# A helical minibinder against a Thermoplasmata flavodoxin-like protein

## The starting design

The starting design was a 94-residue minibinder that laid two helices across a flavodoxin-like domain-containing protein from Thermoplasmata.

Target sequence: MKVCIVYDSKYGNGKKCVEYLQHIIAAKKYDVEIFSVHETKPSSLPKADYYIFSSPTHIGSPTRKMKKFLRNLSVTKANYALMTTCIDFKTKALQKMEKILQNKGMIKASDGIKIKVNGMKGSLEESYKQKLEEFADKMFSTYPKDA

Starting binder: NNASRSELNPVGLELYEQFQREGRGIYDYFRREAREGGDAAYFLREMEEELREAKRFALAEFREEMGENYEESQEALLAALIDRDIARAIRRFQ

A model of the two together, with the target as the first chain:
């Protein structure tokens, strides 16, 4: 199984999350790569069985760079899951990303996850690693192993 | 000062509330940095820049969400309420 993680991060919390998630996925013996929206064009993404998109929340939304990336995504009909880092759980960032991906014909494989940050440039919530482990377990428990 | 959040349409109200949530986090962070012995004038400037960036983002989201239903008067109201909150944050910081 090949997994492609695409992220945006301004102050490093999103990057910490996706790096830990990469560690978890690699420990499950899956191939996994991480791509920053700032260094990668949507057309340059490799073909993968599963895509994970992560953006910090900004005014209840994903970053504009992530939205632009998703709107220009050349991949379609692939499985995805979503993550956001947020100061407050009332964010609509996951819903907004999901709407874009639905319009692209992507397949939602599992519920998205919200990871709390303790203010601007603040630390991640204490339980973030456990939440990411549960996220990965749910994500791959519903994925068809063979066709 | 006379602008009222009750006059915002649902899109404007949601964005204003999201701005307020993010704005409190921005204020608390820079206030903490200044209190812990940092250069207060420097952190005030950084806070103001972050609040203004958040304002620009909120207005861009308003235009996008409204689309062909865009109302210039509603954007102006949203901007005025955000400007009032930024001015208050600056005064409280000093």
């Amino acid at each position: 199984m090949k997994v492609c993680i695409v992220y945006d991060s301004k102050y490093g919390n999103g990057k910490k999350c996706v790096e830990y998630l990469q560690h978890i996925i690699a420990a499950k013996k899956y191939d996994v790569e991480i791509f920053s929206v700032h260094e990668t064009k949507p057309s340059s993404l490799p073909k993968a069985d599963y895509y994970i998109f992560s953006s910090p929340t900004h005014i209840g939304s994903p970053t504009r760079k992530m939205k632009k990336f998703l709107r220009n995504l050349s991949v379609t009909k692939a499985n995805y899951a979503l993550m956001t880092t947020c100061i407050d759980f009332k964010t609509k960032a996951l819903q907004k990303m999901e709407k874009i991906l639905q319009n692209k014909g992507m397949i939602k494989a599992s519920d998205g996850i919200k990871i709390k940050v303790n203010g601007m440039k603040g630390s991640l919530e204490e339980s973030y690693k456990q939440k990411l482990e549960e996220f990965a377990d749910k994500m791959f428990s519903t994925y068809p192993k063979d066709a | 000062n006379n602008a009222s959040r009750s006059e915002l349409n649902p899109v404007g109200l949601e964005l204003y509330e999201q701005f307020q949530r993010e704005g409190r986090g921005i204020y608390d962070y820079f206030r903490r940095e200044a209190r812990e012995g940092g250069d207060a004038a420097y952190f005030l400037r950084e806070m103001e820049e972050e609040l203004r960036e958040a304002k620009r983002f909120a207005l861009a989201e308003f235009r996008e969400e409204m689309g062909e239903n865009y109302e210039e008067s509603q954007e102006a109201l949203l901007a005025a309420l955000i400007d009032r909150d930024i001015a208050r944050a600056i005064r409280r910081f000093q």

All structures and effects on binding here are computed estimates, plausible perhaps, but never measured.

From binder helix 1, Q18, F19 and E22 gathered around target I59, R21 formed a salt bridge with target D88, and I26, Y29 and F30 rested against target M120. From helix 2, F57 lay along target H58, I59, S61, T63 and R64. Glutamates met the target's basic side chains: E50 and E53 paired with K10, E61 with R64, K67 and K96, E64 with R64, K67 and R71, and E65 with K96.

Each variant was made from, and compared with, the best design so far, called the template. Changes always refer to binder residues.

## Helix 2 and the target's basic patch

What F57→S and E64→R together did, basically, was cut predicted binding sharply. The variant could not be placed reliably on the target. Serine removed the ring that had covered the target's H58–R64 stretch, while arginine put a positive charge where glutamate had paired with basic residues. Either could have been responsible.

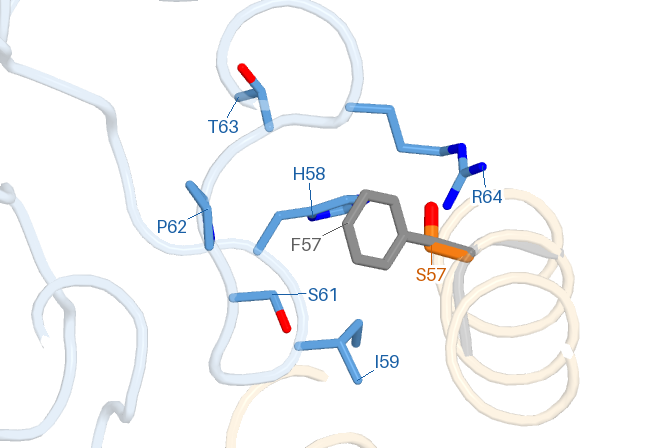
F57→S laid onto the template's pose near target H58, I59 and R64, with the old side chain gray, the new one orange and target residues blue. Dashes in these pictures mark polar contacts in a single prediction; only those that persist from model to model count as bonds in the text.

With A58→R, predicted binding fell far below the template's, again without a trustworthy pose. The alanine had only grazed target I59. A long, charged side chain probably could not be accommodated so close to that hydrophobic residue.

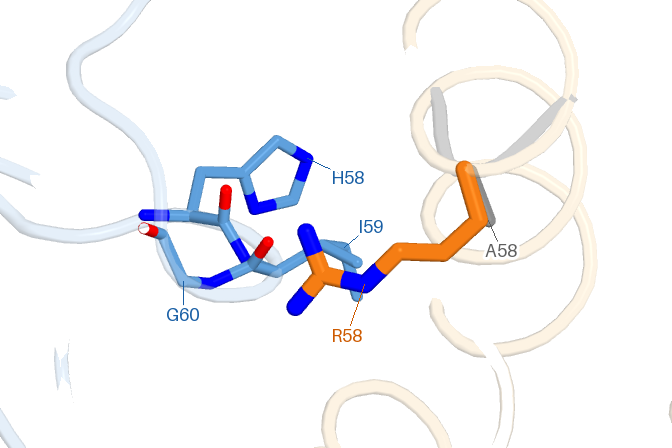
A58→R laid onto the template's pose beside target H58, I59 and G60.

For E64→R alone, the verdict was a much weaker predicted binder with no dependable placement. Trading salt bridges to target R64, K67 and R71 for likely repulsion was apparently damaging enough by itself, which left the effect of F57→S unknown.

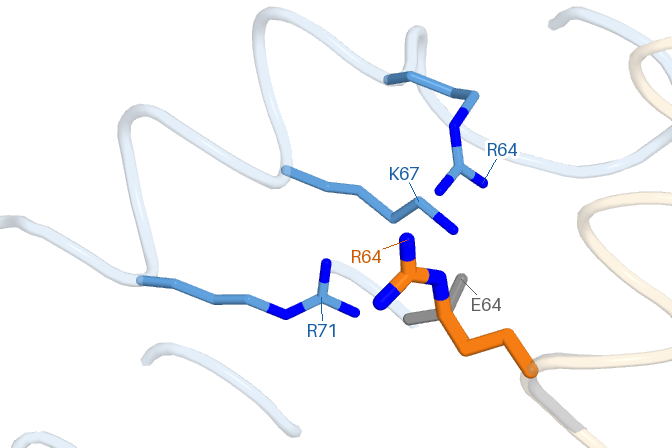
E64→R laid onto the template's pose facing target R64, K67 and R71.

E64→Q also greatly reduced predicted binding and left the pose uncertain. Glutamine keeps roughly the shape of glutamate without its charge, so this particular template seemed to depend on those salt bridges to stay in place.

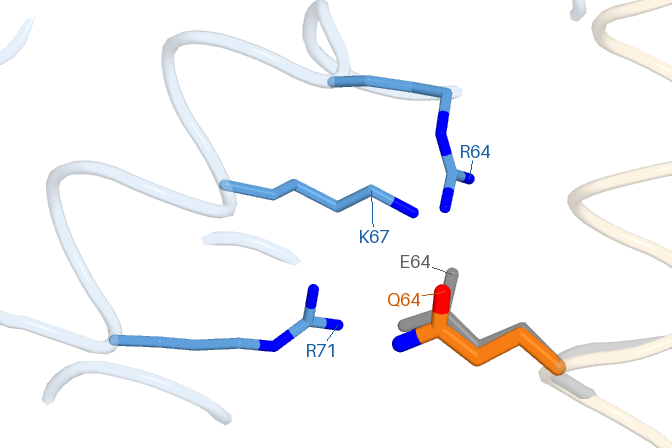
E64→Q laid onto the template's pose facing target R64, K67 and R71.

With F43→Y, predicted binding improved greatly, and the variant became the template. Neither residue at this helix 2 position made steady contact with the target, so local contacts did not explain the gain. The binder did shift, however. Its E14 gained a salt bridge to target K92, E22 gained a hydrogen bond to the backbone of target G60, and I26 moved from target M120 to I87. Binder Y29 left target M120 and K121, while F57 now lay against target H58, I59 and M120.

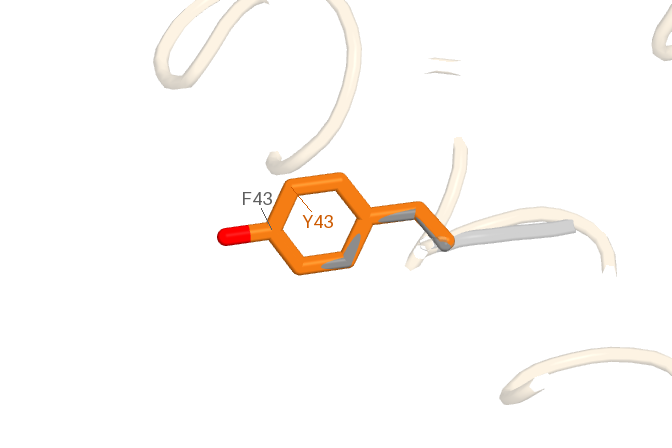
F43→Y with the old binder laid onto the new pose, and no target residue close enough to draw.

The verdict on F57→Y with E61→G was a large predicted loss. In a shifted pose, the tyrosine left target M120 for T63 and R64, hydrogen bonding to the backbone of R64. Glycine gave up the glutamate's hydrogen bond to target S61 and its salt bridges to K67 and K96, and may also have loosened the helix. The two effects could not be separated.

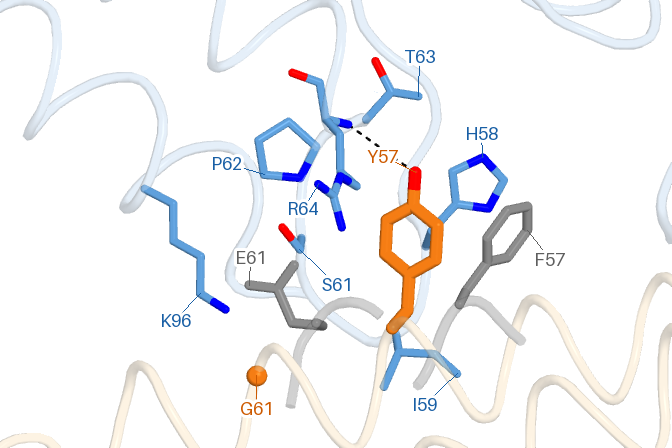
F57→Y and E61→G near target H58, I59, S61, R64 and K96.

What E61→L did was lower predicted binding steeply, leaving no credible pose. Leucine could replace neither the hydrogen bond to target S61 nor the salt bridges to K67 and K96. This template, which retained F43→Y as its only change, apparently still needed them.

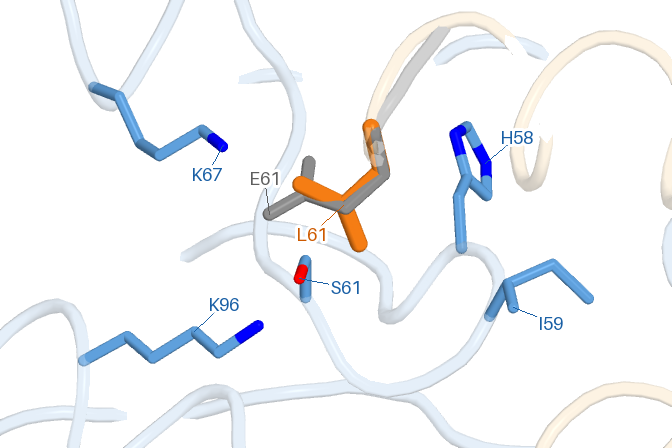
E61→L laid onto the template's pose near target I59, S61, K67 and K96.

## Helix 1 and the loops around target I59 and D88

With E14→D and Q18→V, predicted binding held steady, and the template was kept. The shorter aspartate lost the salt bridge to target K92. Valine stayed against target I59 but no longer reached G60, while binder A54 gained contact with I59. The K92 pairing therefore looked dispensable, unless the other differences compensated for it.

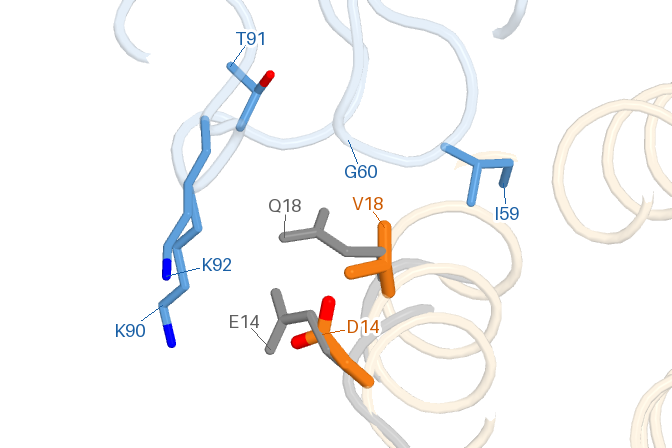
E14→D and Q18→V near target I59, G60 and K92.

For R21→V, the verdict was a weaker predicted binder. Arginine had lain against target D88 and K90 and formed a salt bridge with D88, whereas valine kept only a nonpolar contact with D88. The pose shifted, returning binder Y29 and F30 to target M120 and breaking the E22–G60 and I26–I87 binder–target contacts. That rearrangement, perhaps prompted by a greasy, branched residue at a polar site, may have mattered more than the charge.

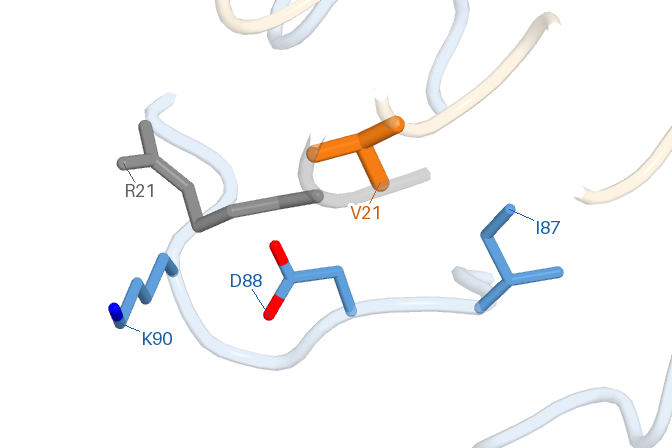
R21→V beside target I87, D88 and K90.

I26→A greatly reduced predicted binding. Isoleucine had nestled against target I87, which alanine could hardly reach, and binder E53 also lost contact with target M120. New contacts, including a salt bridge from binder E46 to target K121, did not make up the difference. The position seemed to need hydrophobic bulk.

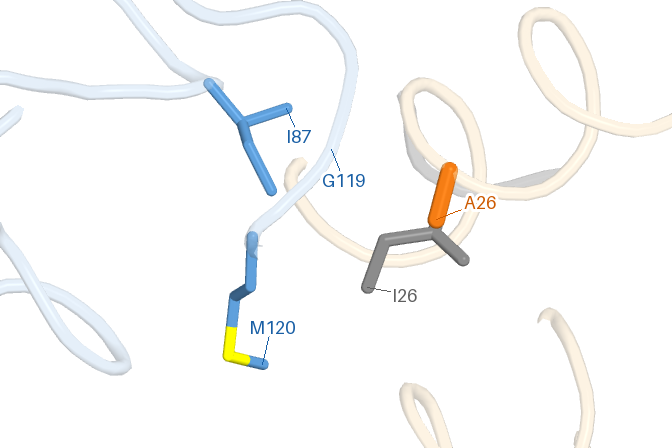
I26→A near target I87, G119 and M120.

## The I59–M120 surface and its polar rim

With A54→L on helix 2, predicted binding improved, and the change joined F43→Y in the template. Alanine had only brushed target I59 and M120, while leucine sat firmly against both, probably filling a hydrophobic gap. The gain came even though binder F57 lost contact with target I59, and binder E14 and E61 lost their salt bridges to target K92 and K96.

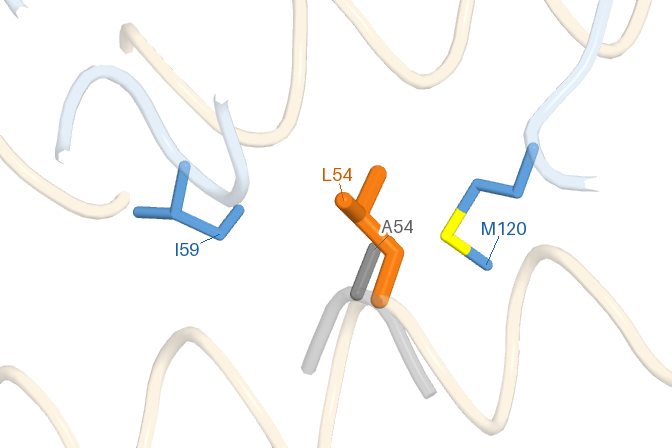
A54→L between target I59 and M120.

The verdict on E64→S was an equivalent predicted binder, so it was not carried forward. Serine gave up the salt bridges to target K67 and R71 and only skimmed R64, and binder E61 lost its hydrogen bond to target S61. Given the earlier result with glutamine, the binder may have become less reliant on this charge as its fit improved elsewhere, though serine and glutamine were never compared on one template.

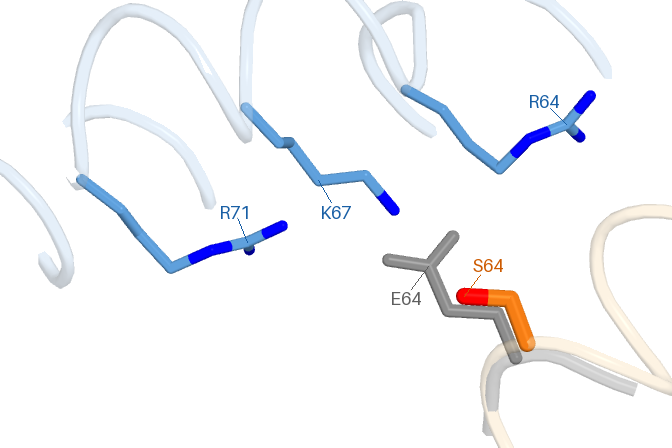
E64→S facing target R64, K67 and R71.

What F19→Q and E64→W did together was reduce predicted binding. On helix 1, glutamine retained little of the phenylalanine's contact with target I59. Tryptophan leaned on target R64 in place of the salt bridges to K67 and R71, although binder E65 picked up K67. Since serine had been tolerated at position 64, uncovering I59 was a reasonable suspect, but the bulky tryptophan could also have been at fault.

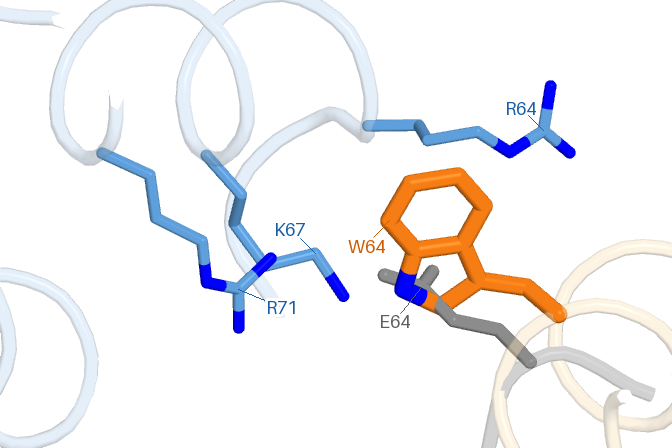
E64→W near target R64, K67 and R71.

With E50→Q, predicted binding stayed level and the template stood. Glutamate had touched target G119 and M120 and hydrogen bonded to the backbone of M120 and K121. Glutamine kept the contact and hydrogen bond with M120, and binder F57 regained target I59. A polar group able to meet this loop's backbone seemed sufficient, with or without charge.

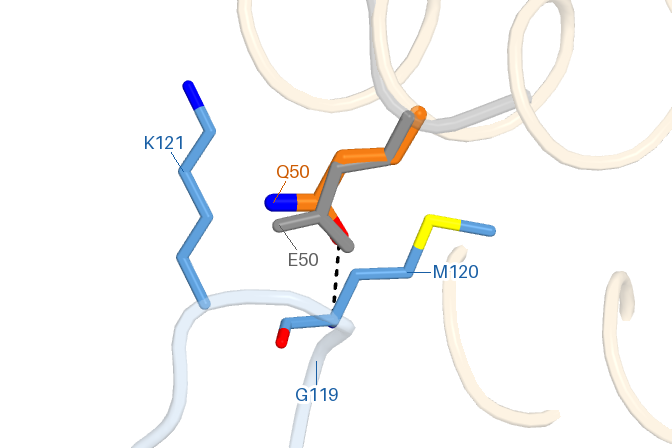
E50→Q beside target G119, M120 and K121.

For Q18→K with F57→Y, the verdict was a far weaker predicted binder. Lysine made only glancing contacts with target I59, G60, D88 and K90, where glutamine had fitted against I59 and G60. Tyrosine again left target M120 and hydrogen bonded to the backbone of R64. The pose shifted, and binder F19, E22 and I26 lost contacts with target I59, G60 and I87, respectively. Both variants carrying this tyrosine moved and fared badly, suggesting that its hydroxyl favored a poorer placement, but it was never tried alone.

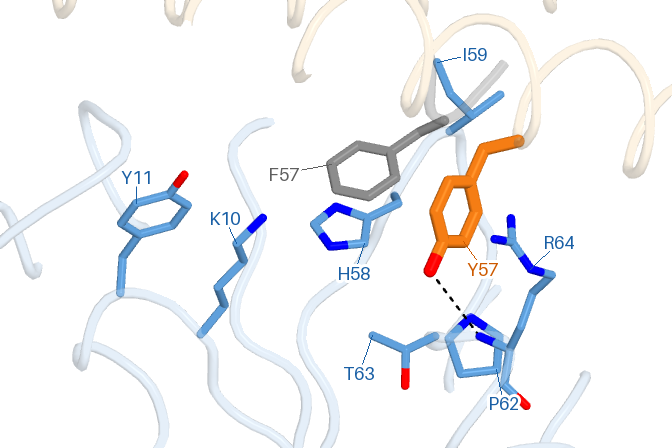
F57→Y near target H58, I59, T63 and R64.

R21→N basically left predicted binding as it was and was not adopted. Asparagine stayed against target D88 without the salt bridge. Meanwhile binder E14 paired with target K92, Q18 hydrogen bonded to the backbone of K90, and F57 touched I59. Unlike valine on the earlier template, this polar residue preserved the pose, suggesting that the charge itself was optional.

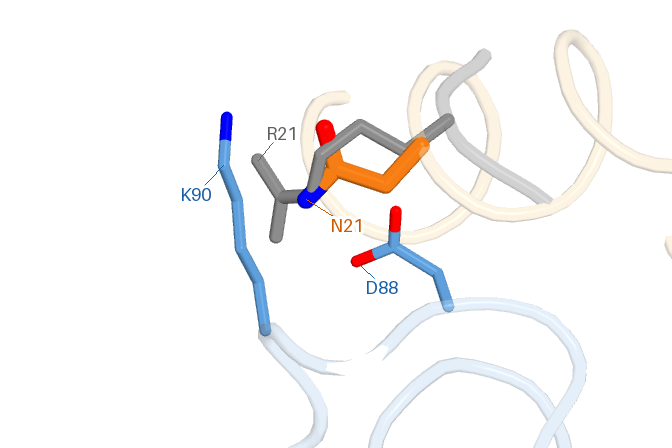
R21→N beside target D88 and K90.

With R31→K and E61→L, predicted binding improved, and both were carried forward. Position 31, on helix 1, had no steady target contact before or after. Leucine exchanged the hydrogen bond to target S61 and the salt bridge to K67 for close contact with I59 and S61, and binder E64 lost its bridge to target R71. The same leucine had fared badly before A54→L. Possibly L54 now anchored the helix well enough for extra hydrophobic cover to pay off, but a contribution from R31→K could not be excluded.

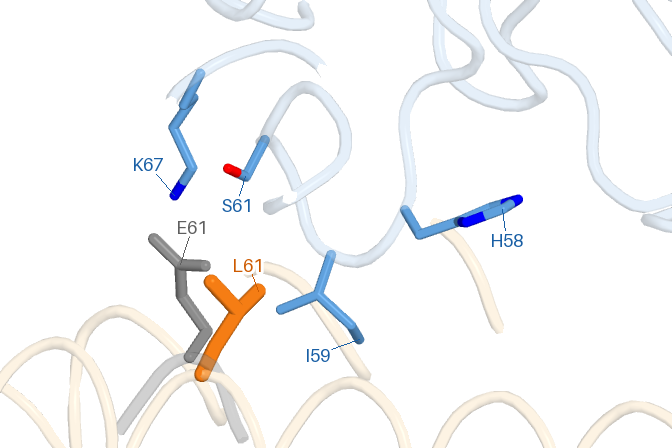
E61→L near target H58, I59, S61 and K67.

## The final interface

That variant was the best overall. It carried R31→K, F43→Y, A54→L and E61→L, had a confidently modelled interface, and was predicted to bind far better than the starting design.

Final binder: NNASRSELNPVGLELYEQFQREGRGIYDYFKREAREGGDAAYYLREMEEELRELKRFALALFREEMGENYEESQEALLAALIDRDIARAIRRFQ

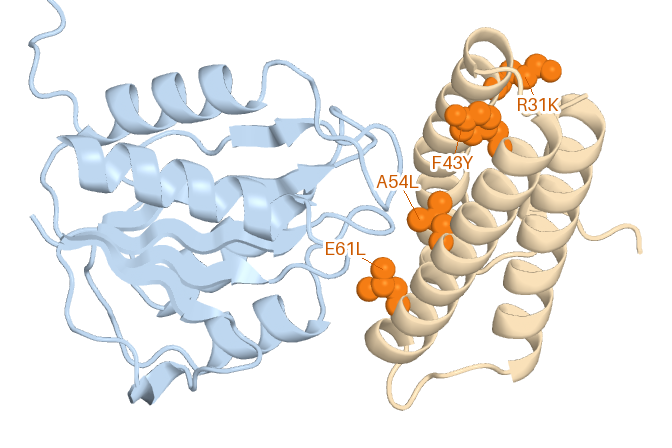
The final complex, with the target pale blue, the binder pale orange and side chains that differ from the start as orange spheres.

## What this target wants

The predictions favored a largely hydrophobic enclosure of target I59, formed by binder L15, Q18, F19, E22, L54, A58 and L61. Leucine at 54 spanned target I59 and M120, phenylalanine at 57 covered target K10, H58 and M120, and a bulky hydrophobe at 26 reached target I87 and M120. Tyrosine at 43 was strongly favored despite lying outside the contact surface.

Around this center, the favored design had polar side chains: E22 and E50 bonded to target loop backbones, while R21, E49, E53 and E64 paired with target D88, K121, K10 and K67, respectively. Neutral polar residues were tolerated individually at 21, 50 and 64 once L54 was present.

The predictions argued against arginine at 58 or 64, alanine at 26, valine at 21 and, less certainly, tyrosine at 57. They also disfavored removing the acids at 61 and 64 before the hydrophobic center was filled, so a change rejected on one template may be worth trying again on a better one.